# A minibinder at the surface of anti-sigma F factor

The binder covered a largely helical surface of anti-sigma F factor, where a nonpolar patch lay among acidic side chains, with strand and loop residues alongside. The binder was 82 residues long and met this surface mainly through its second and third helices. All structures and binding outcomes here came from computation, and none was measured.

Target sequence: MKNQMNLQFSALSQNESFARVTVASFITQLDPTMDELTEIKTVVSEAVTNAIIHGYESNSDGVVYISVTLHEDGVVELMIRDEGIGIDNVDEAKQPLYTTKPDLERSGMGFTIMENFMDEIRVESTVLEGTTLYLKKHLTNSKALCN

Starting binder sequence: SQEEEDARLRREIEEALRESARLLREVEARVRERGADEVVRFALALYAYNMNRVKRAPNLRRALVKAEQARKLLEKILEYVQ

## Edges of the site and the third helix

The variant with tryptophan in place of binder Arg62 had lower predicted affinity than the starting design. The arginine, on the third helix, had sat near the like charge of target Lys137. Tryptophan removed that charge, but the model could no longer place the binder reliably, perhaps because the bulky ring fitted poorly.

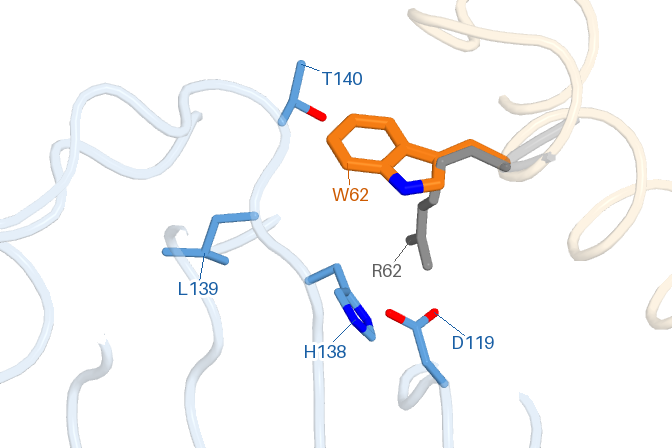
Tryptophan (orange) in place of binder Arg62 (gray), overlaid on the earlier pose, with target Asp119, His138, Leu139 and Thr140 in blue. These views use one predicted model apiece and draw its polar contacts as dashes; the description keeps to bonds found in a majority of the models.

With asparagine in place of Arg53, the binder was predicted to bind about as before. This second-helix arginine had only grazed target Asp35, and asparagine similarly brushed target Asp35 and Glu39. Arg53 was retained.

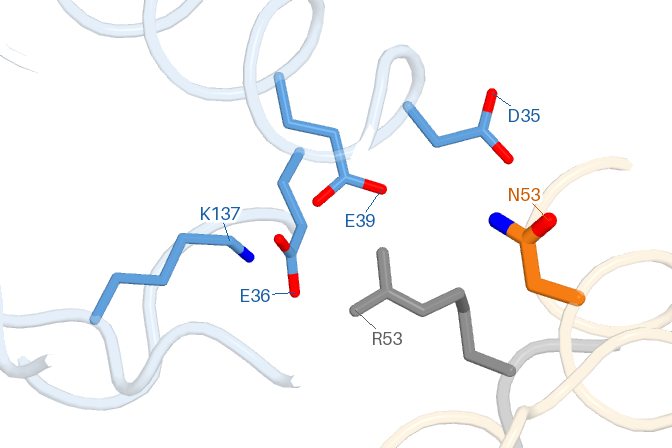
Asparagine in place of binder Arg53, near target Asp35, Glu36 and Glu39.

Glutamate in place of Leu73 made what was expected to be a far poorer binder than the starting design. The leucine, on the third helix, had rested lightly against target Thr112 and Asn116, while the variant had no dependable bound arrangement. Such slight contacts did not explain so large a loss, though a charge here may have disturbed the binder's own packing.

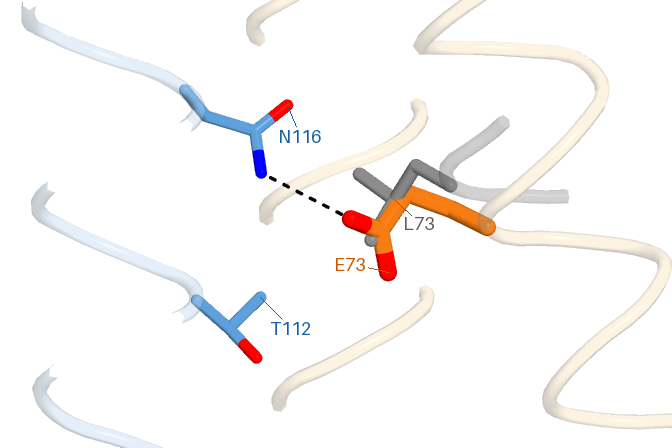
Glutamate in place of binder Leu73, beside target Thr112 and Asn116.

## The second helix and the nonpolar patch

Glutamine in place of binder Val39 yielded a tighter predicted binder and was carried forward. Valine had packed against target Leu97 and Met109, whereas glutamine kept only Met109. The contacts alone did not account for the gain. Possibly a flexible side chain with a polar tip suited this end of the patch.

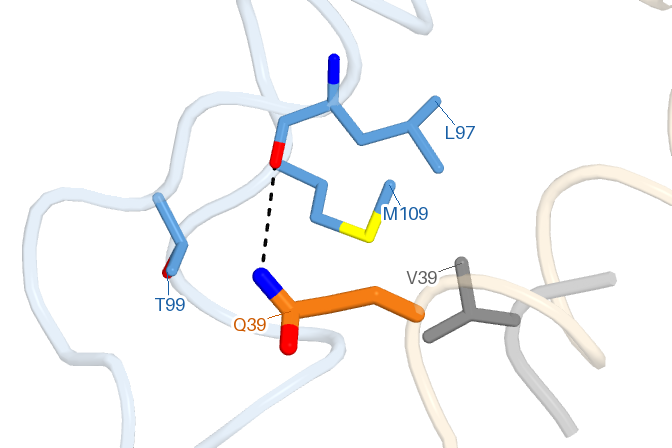
Glutamine in place of binder Val39, with target Leu97, Thr99 and Met109.

Relative to the best design so far, isoleucine in place of binder Leu46 made the modelled interaction weaker. Leucine had lain against target Asn116 and Phe117; isoleucine met Ile113 and Phe117, and the binder shifted. Binder Phe42 lost target Arg106 and Met109, and binder Ala43 lost target Leu97, although binder Lys76 and Tyr80 reached target Thr112 and Met109, respectively. Isoleucine branches closer to the backbone, which may have changed how the helix seated.

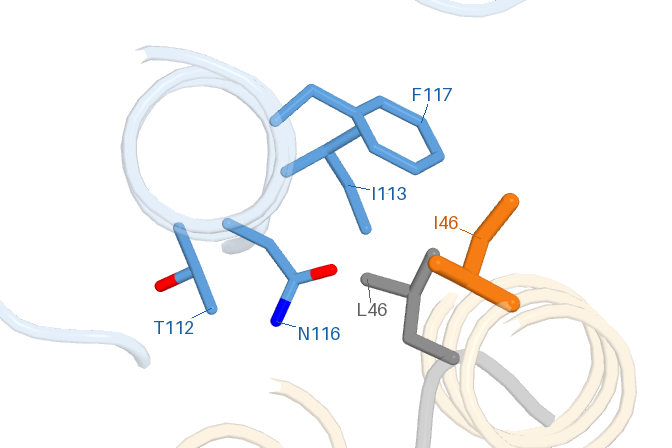
Isoleucine in place of binder Leu46, with target Ile113, Asn116 and Phe117.

## Around target Asp119 and Met109

Introducing histidine in place of binder Arg62 brought no real shift in predicted binding, so arginine stayed. In the best design so far, it formed a salt bridge with target Asp119, hydrogen-bonded to the His138 backbone and touched Thr140, while still near Lys137. Histidine instead lay against target Thr33 and Glu36 and hydrogen-bonded to Asp35. Binder Tyr49 and Pro58 lost packing contacts, but binder Lys66 escaped the like charge of target Lys137. The gains and losses apparently cancelled.

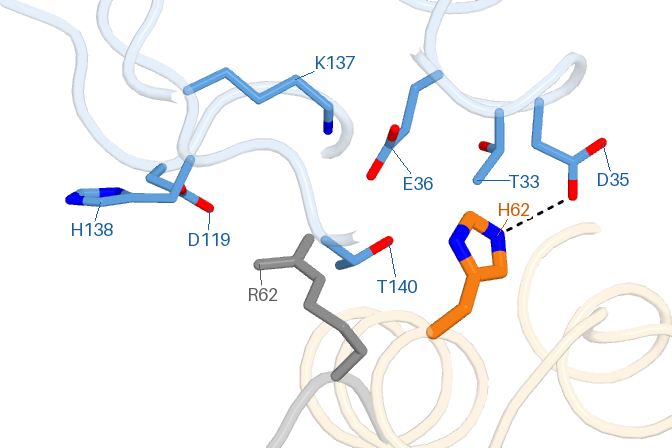
Histidine in place of binder Arg62, with target Thr33, Asp35, Glu36, Asp119 and His138.

For the variant with glutamate in place of binder Gln69, computed affinity was lower than for the best design so far. The third-helix glutamine had hydrogen-bonded to the backbone of target Asn116. Glutamate lacked the amide donor and brought a negative charge near target Asp119, so repulsion probably contributed.

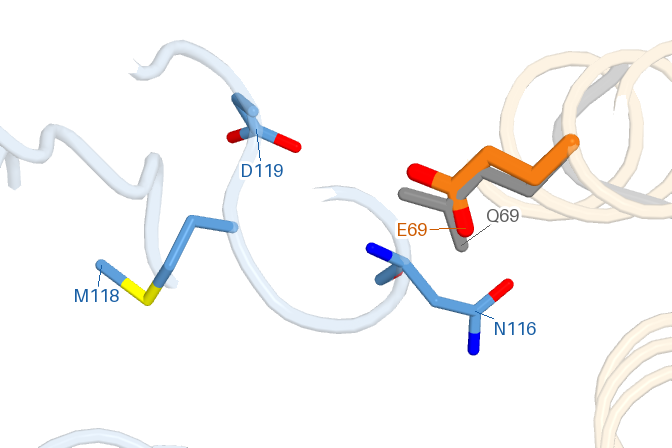
Glutamate in place of binder Gln69, near target Asn116, Met118 and Asp119.

With leucine in place of Gln39, the binder was predicted to engage the target far less readily. Glutamine had leaned on target Met109, but the leucine variant could not be positioned with confidence. Since glutamine had also outperformed valine, a nonpolar neighbour seemed insufficient reason to put a nonpolar residue here.

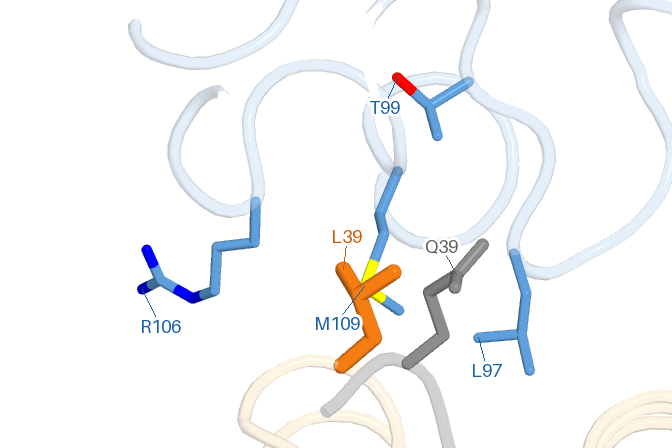
Leucine in place of binder Gln39, with target Leu97, Arg106 and Met109.

Lysine in place of Val65 gave what was expected to be a better binder than the best design so far, and it was kept alongside Gln39. The short valine on the third helix had scarcely reached target Asp119, whereas lysine had the length and charge to form a salt bridge with it. Binder Lys66 also no longer lay close to target Lys137, which may have helped.

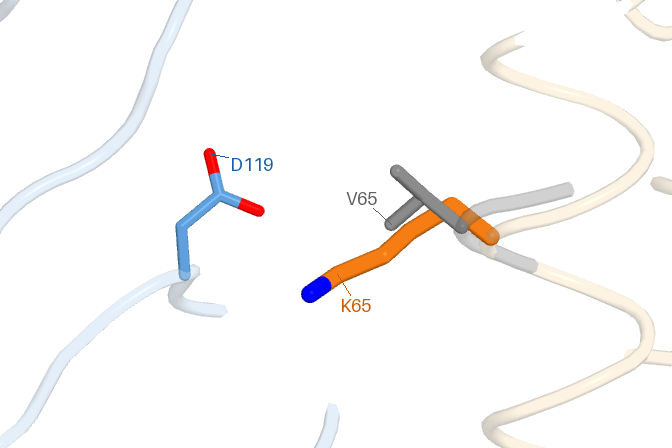
Lysine in place of binder Val65, beside target Asp119.

## Charged side chains along the third helix

Arginine in place of binder Lys76 yielded a looser binder in the prediction. Both residues packed against target Pro96 and formed a salt bridge with Glu115, so the contacts left the difference unexplained.

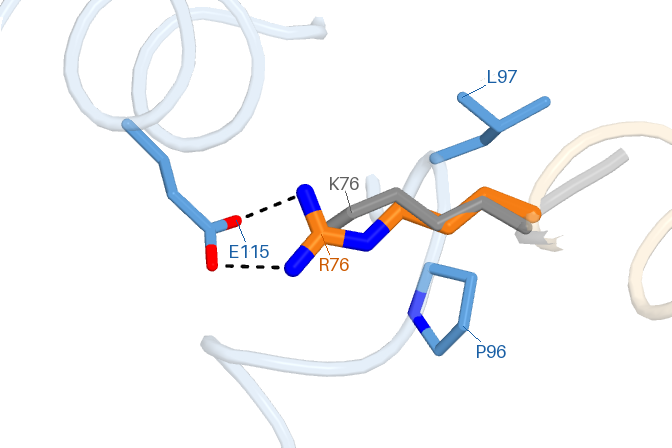
Arginine in place of binder Lys76, with target Pro96, Leu97 and Glu115.

Relative to the best design so far, lysine in place of binder Arg62 made the predicted interaction far stronger, and it joined Gln39 and Lys65. Arginine had paired with target Asp119 while lying near Lys137. Lysine paired with target Glu36, hydrogen-bonded to the His138 backbone and packed against Thr140. Binder Arg53 also settled onto target Asp35, while binder Gln69 lost its backbone hydrogen bond to target Asn116. With binder Lys65 already serving Asp119, engaging a different acid away from target Lys137 plausibly made better use of the charge.

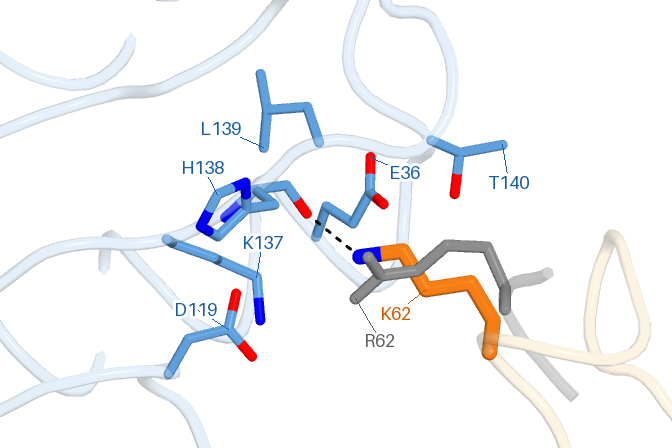
Lysine in place of binder Arg62, with target Glu36, Asp119, Lys137, His138 and Thr140.

## Around target Phe117 and Pro96

Introducing histidine in place of binder Leu46 brought a steep decline in predicted binding. Leucine had fitted against target Asn116 and Phe117, and with histidine no trustworthy complex emerged. A flat, polar ring was probably a poor match for this patch.

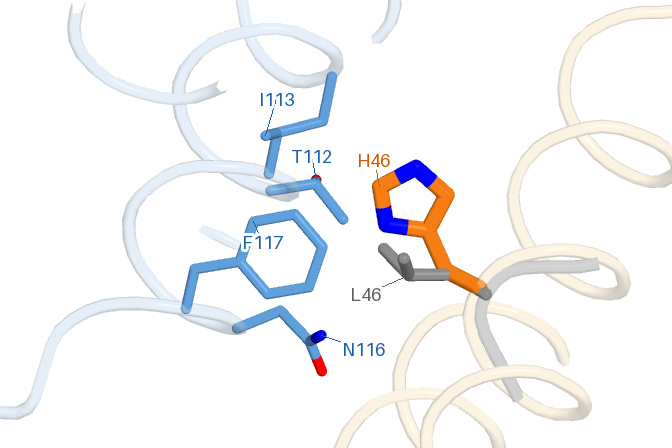
Histidine in place of binder Leu46, overlaid on the earlier pose, with target Ile113, Asn116 and Phe117.

The variant with glutamine in place of binder Glu79 had a computed affinity similar to that of the best design so far. The third-helix glutamate had made no consistent contact with the target. Glutamine touched target Pro96, apparently to little effect, and was not kept.

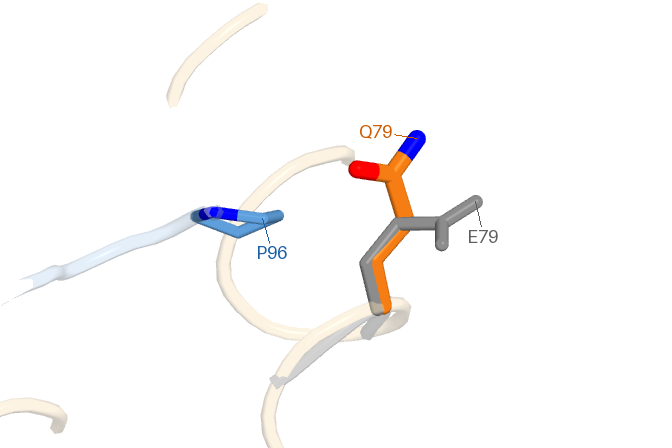
Glutamine in place of binder Glu79, near target Pro96, with the earlier binder overlaid on the new pose.

With isoleucine in place of Leu46, now in the design carrying Lys62 and Lys65, the binder was predicted to bind far less readily. The side chain kept target Phe117 but lost Asn116, and the binder shifted again. Binder Phe42 left target Met109, binder Pro58 left target Thr140, and binder Lys62 lost its salt bridge with target Glu36. New contacts from binder Gln69, Lys76 and Tyr80 evidently did not compensate. A small change of shape seemed to unsettle distant parts of the interface.

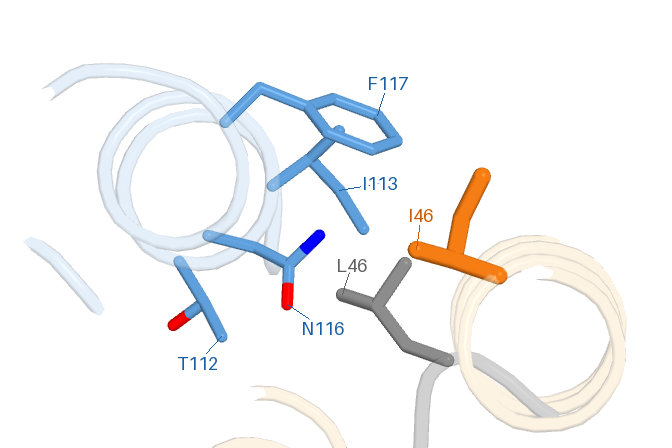
Isoleucine in place of binder Leu46, with target Thr112, Ile113, Asn116 and Phe117.

## The acidic helix and the neighbouring patch

Phenylalanine in place of Arg53 made what was expected to be a far poorer binder than the best design so far. The ring still lay against target Asp35 but could not replace the salt bridge that arginine now made there, and a regained hydrogen bond from binder Gln69 did not offset this. Asparagine had been tolerated when Arg53 only grazed Asp35, so the charge may have mattered only once the bridge had formed, or the nonpolar ring may have carried its own cost.

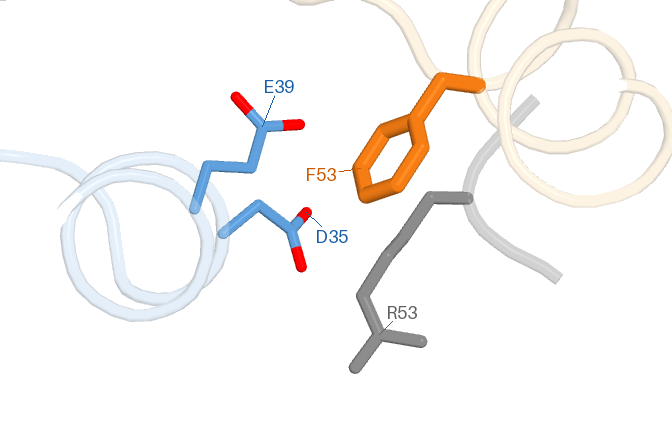
Phenylalanine in place of binder Arg53, beside target Asp35 and Glu39.

Glutamate in place of binder Lys62 yielded a far looser modelled binder. The salt bridge with target Glu36 gave way to neighbouring negative charges, the likeliest cause, and the contacts with target His138 and Thr140 disappeared. Binder Pro58 also lost Thr140, while binder Gln39 gained target Thr99 and binder Gln69 traded packing against target Asn116 for a hydrogen bond to its backbone.

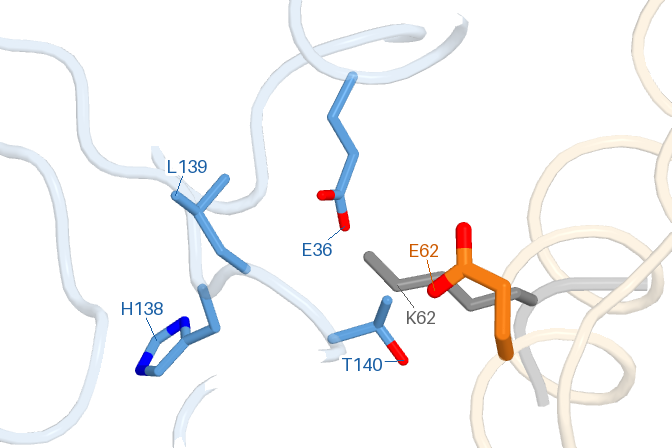
Glutamate in place of binder Lys62, with target Glu36, His138 and Thr140.

Relative to the best design so far, aspartate in place of binder Leu46 made the predicted interaction far weaker. Where leucine had covered target Asn116 and Phe117, the variant had no reliable placement. Burying a short, charged side chain there would probably cost both packing and hydration.

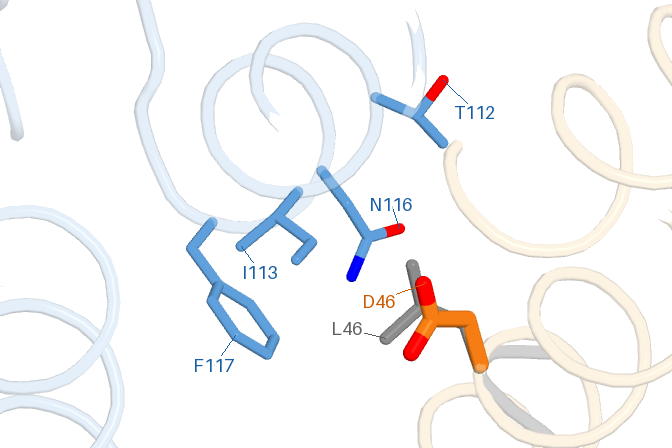
Aspartate in place of binder Leu46, overlaid on the earlier pose, with target Ile113, Asn116 and Phe117.

## The interface as a whole

The best design overall carried glutamine in place of Val39, lysine in place of Arg62 and lysine in place of Val65. It was predicted to bind far better than the starting design, with a confidently modelled interface.

Final binder sequence: SQEEEDARLRREIEEALRESARLLREVEARVRERGADEQVRFALALYAYNMNRVKRAPNLRKALKKAEQARKLLEKILEYVQ

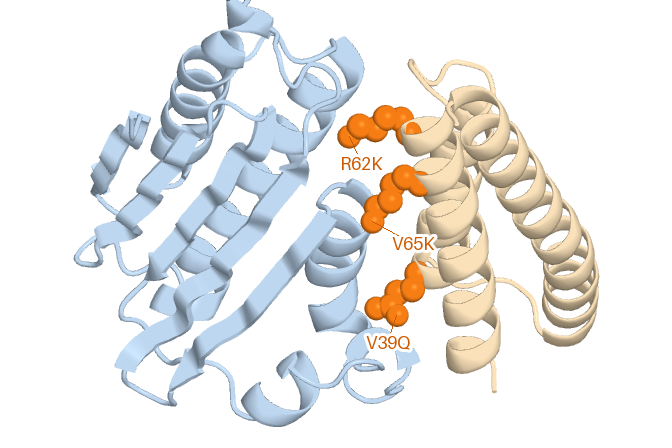
The final complex, with the target in pale blue, the binder in pale orange and the changed side chains Gln39, Lys62 and Lys65 as orange spheres.

The predictions favored a nonpolar centre, with binder Phe42 against target Met109 and Ile113, and binder Leu46 and Tyr49 against target Phe117. Only Leu46 among these was varied, and it outperformed isoleucine, histidine and aspartate. Binder Asn50 and Gln69 met target Asn116, and glutamine was preferred to valine or leucine at binder position 39.

Around that centre, the predictions favored positive side chains facing the target's acids: binder Arg53 and Arg56 with Asp35, Lys62 with Glu36, Lys65 with Asp119, Lys66 with Glu39 and Lys76 with Glu115. Charge alone was not enough, since lysine did better than arginine at both 62 and 76. The predictions disfavored acidic residues at binder positions 46, 62, 69 and 73, phenylalanine at 53 and tryptophan at 62.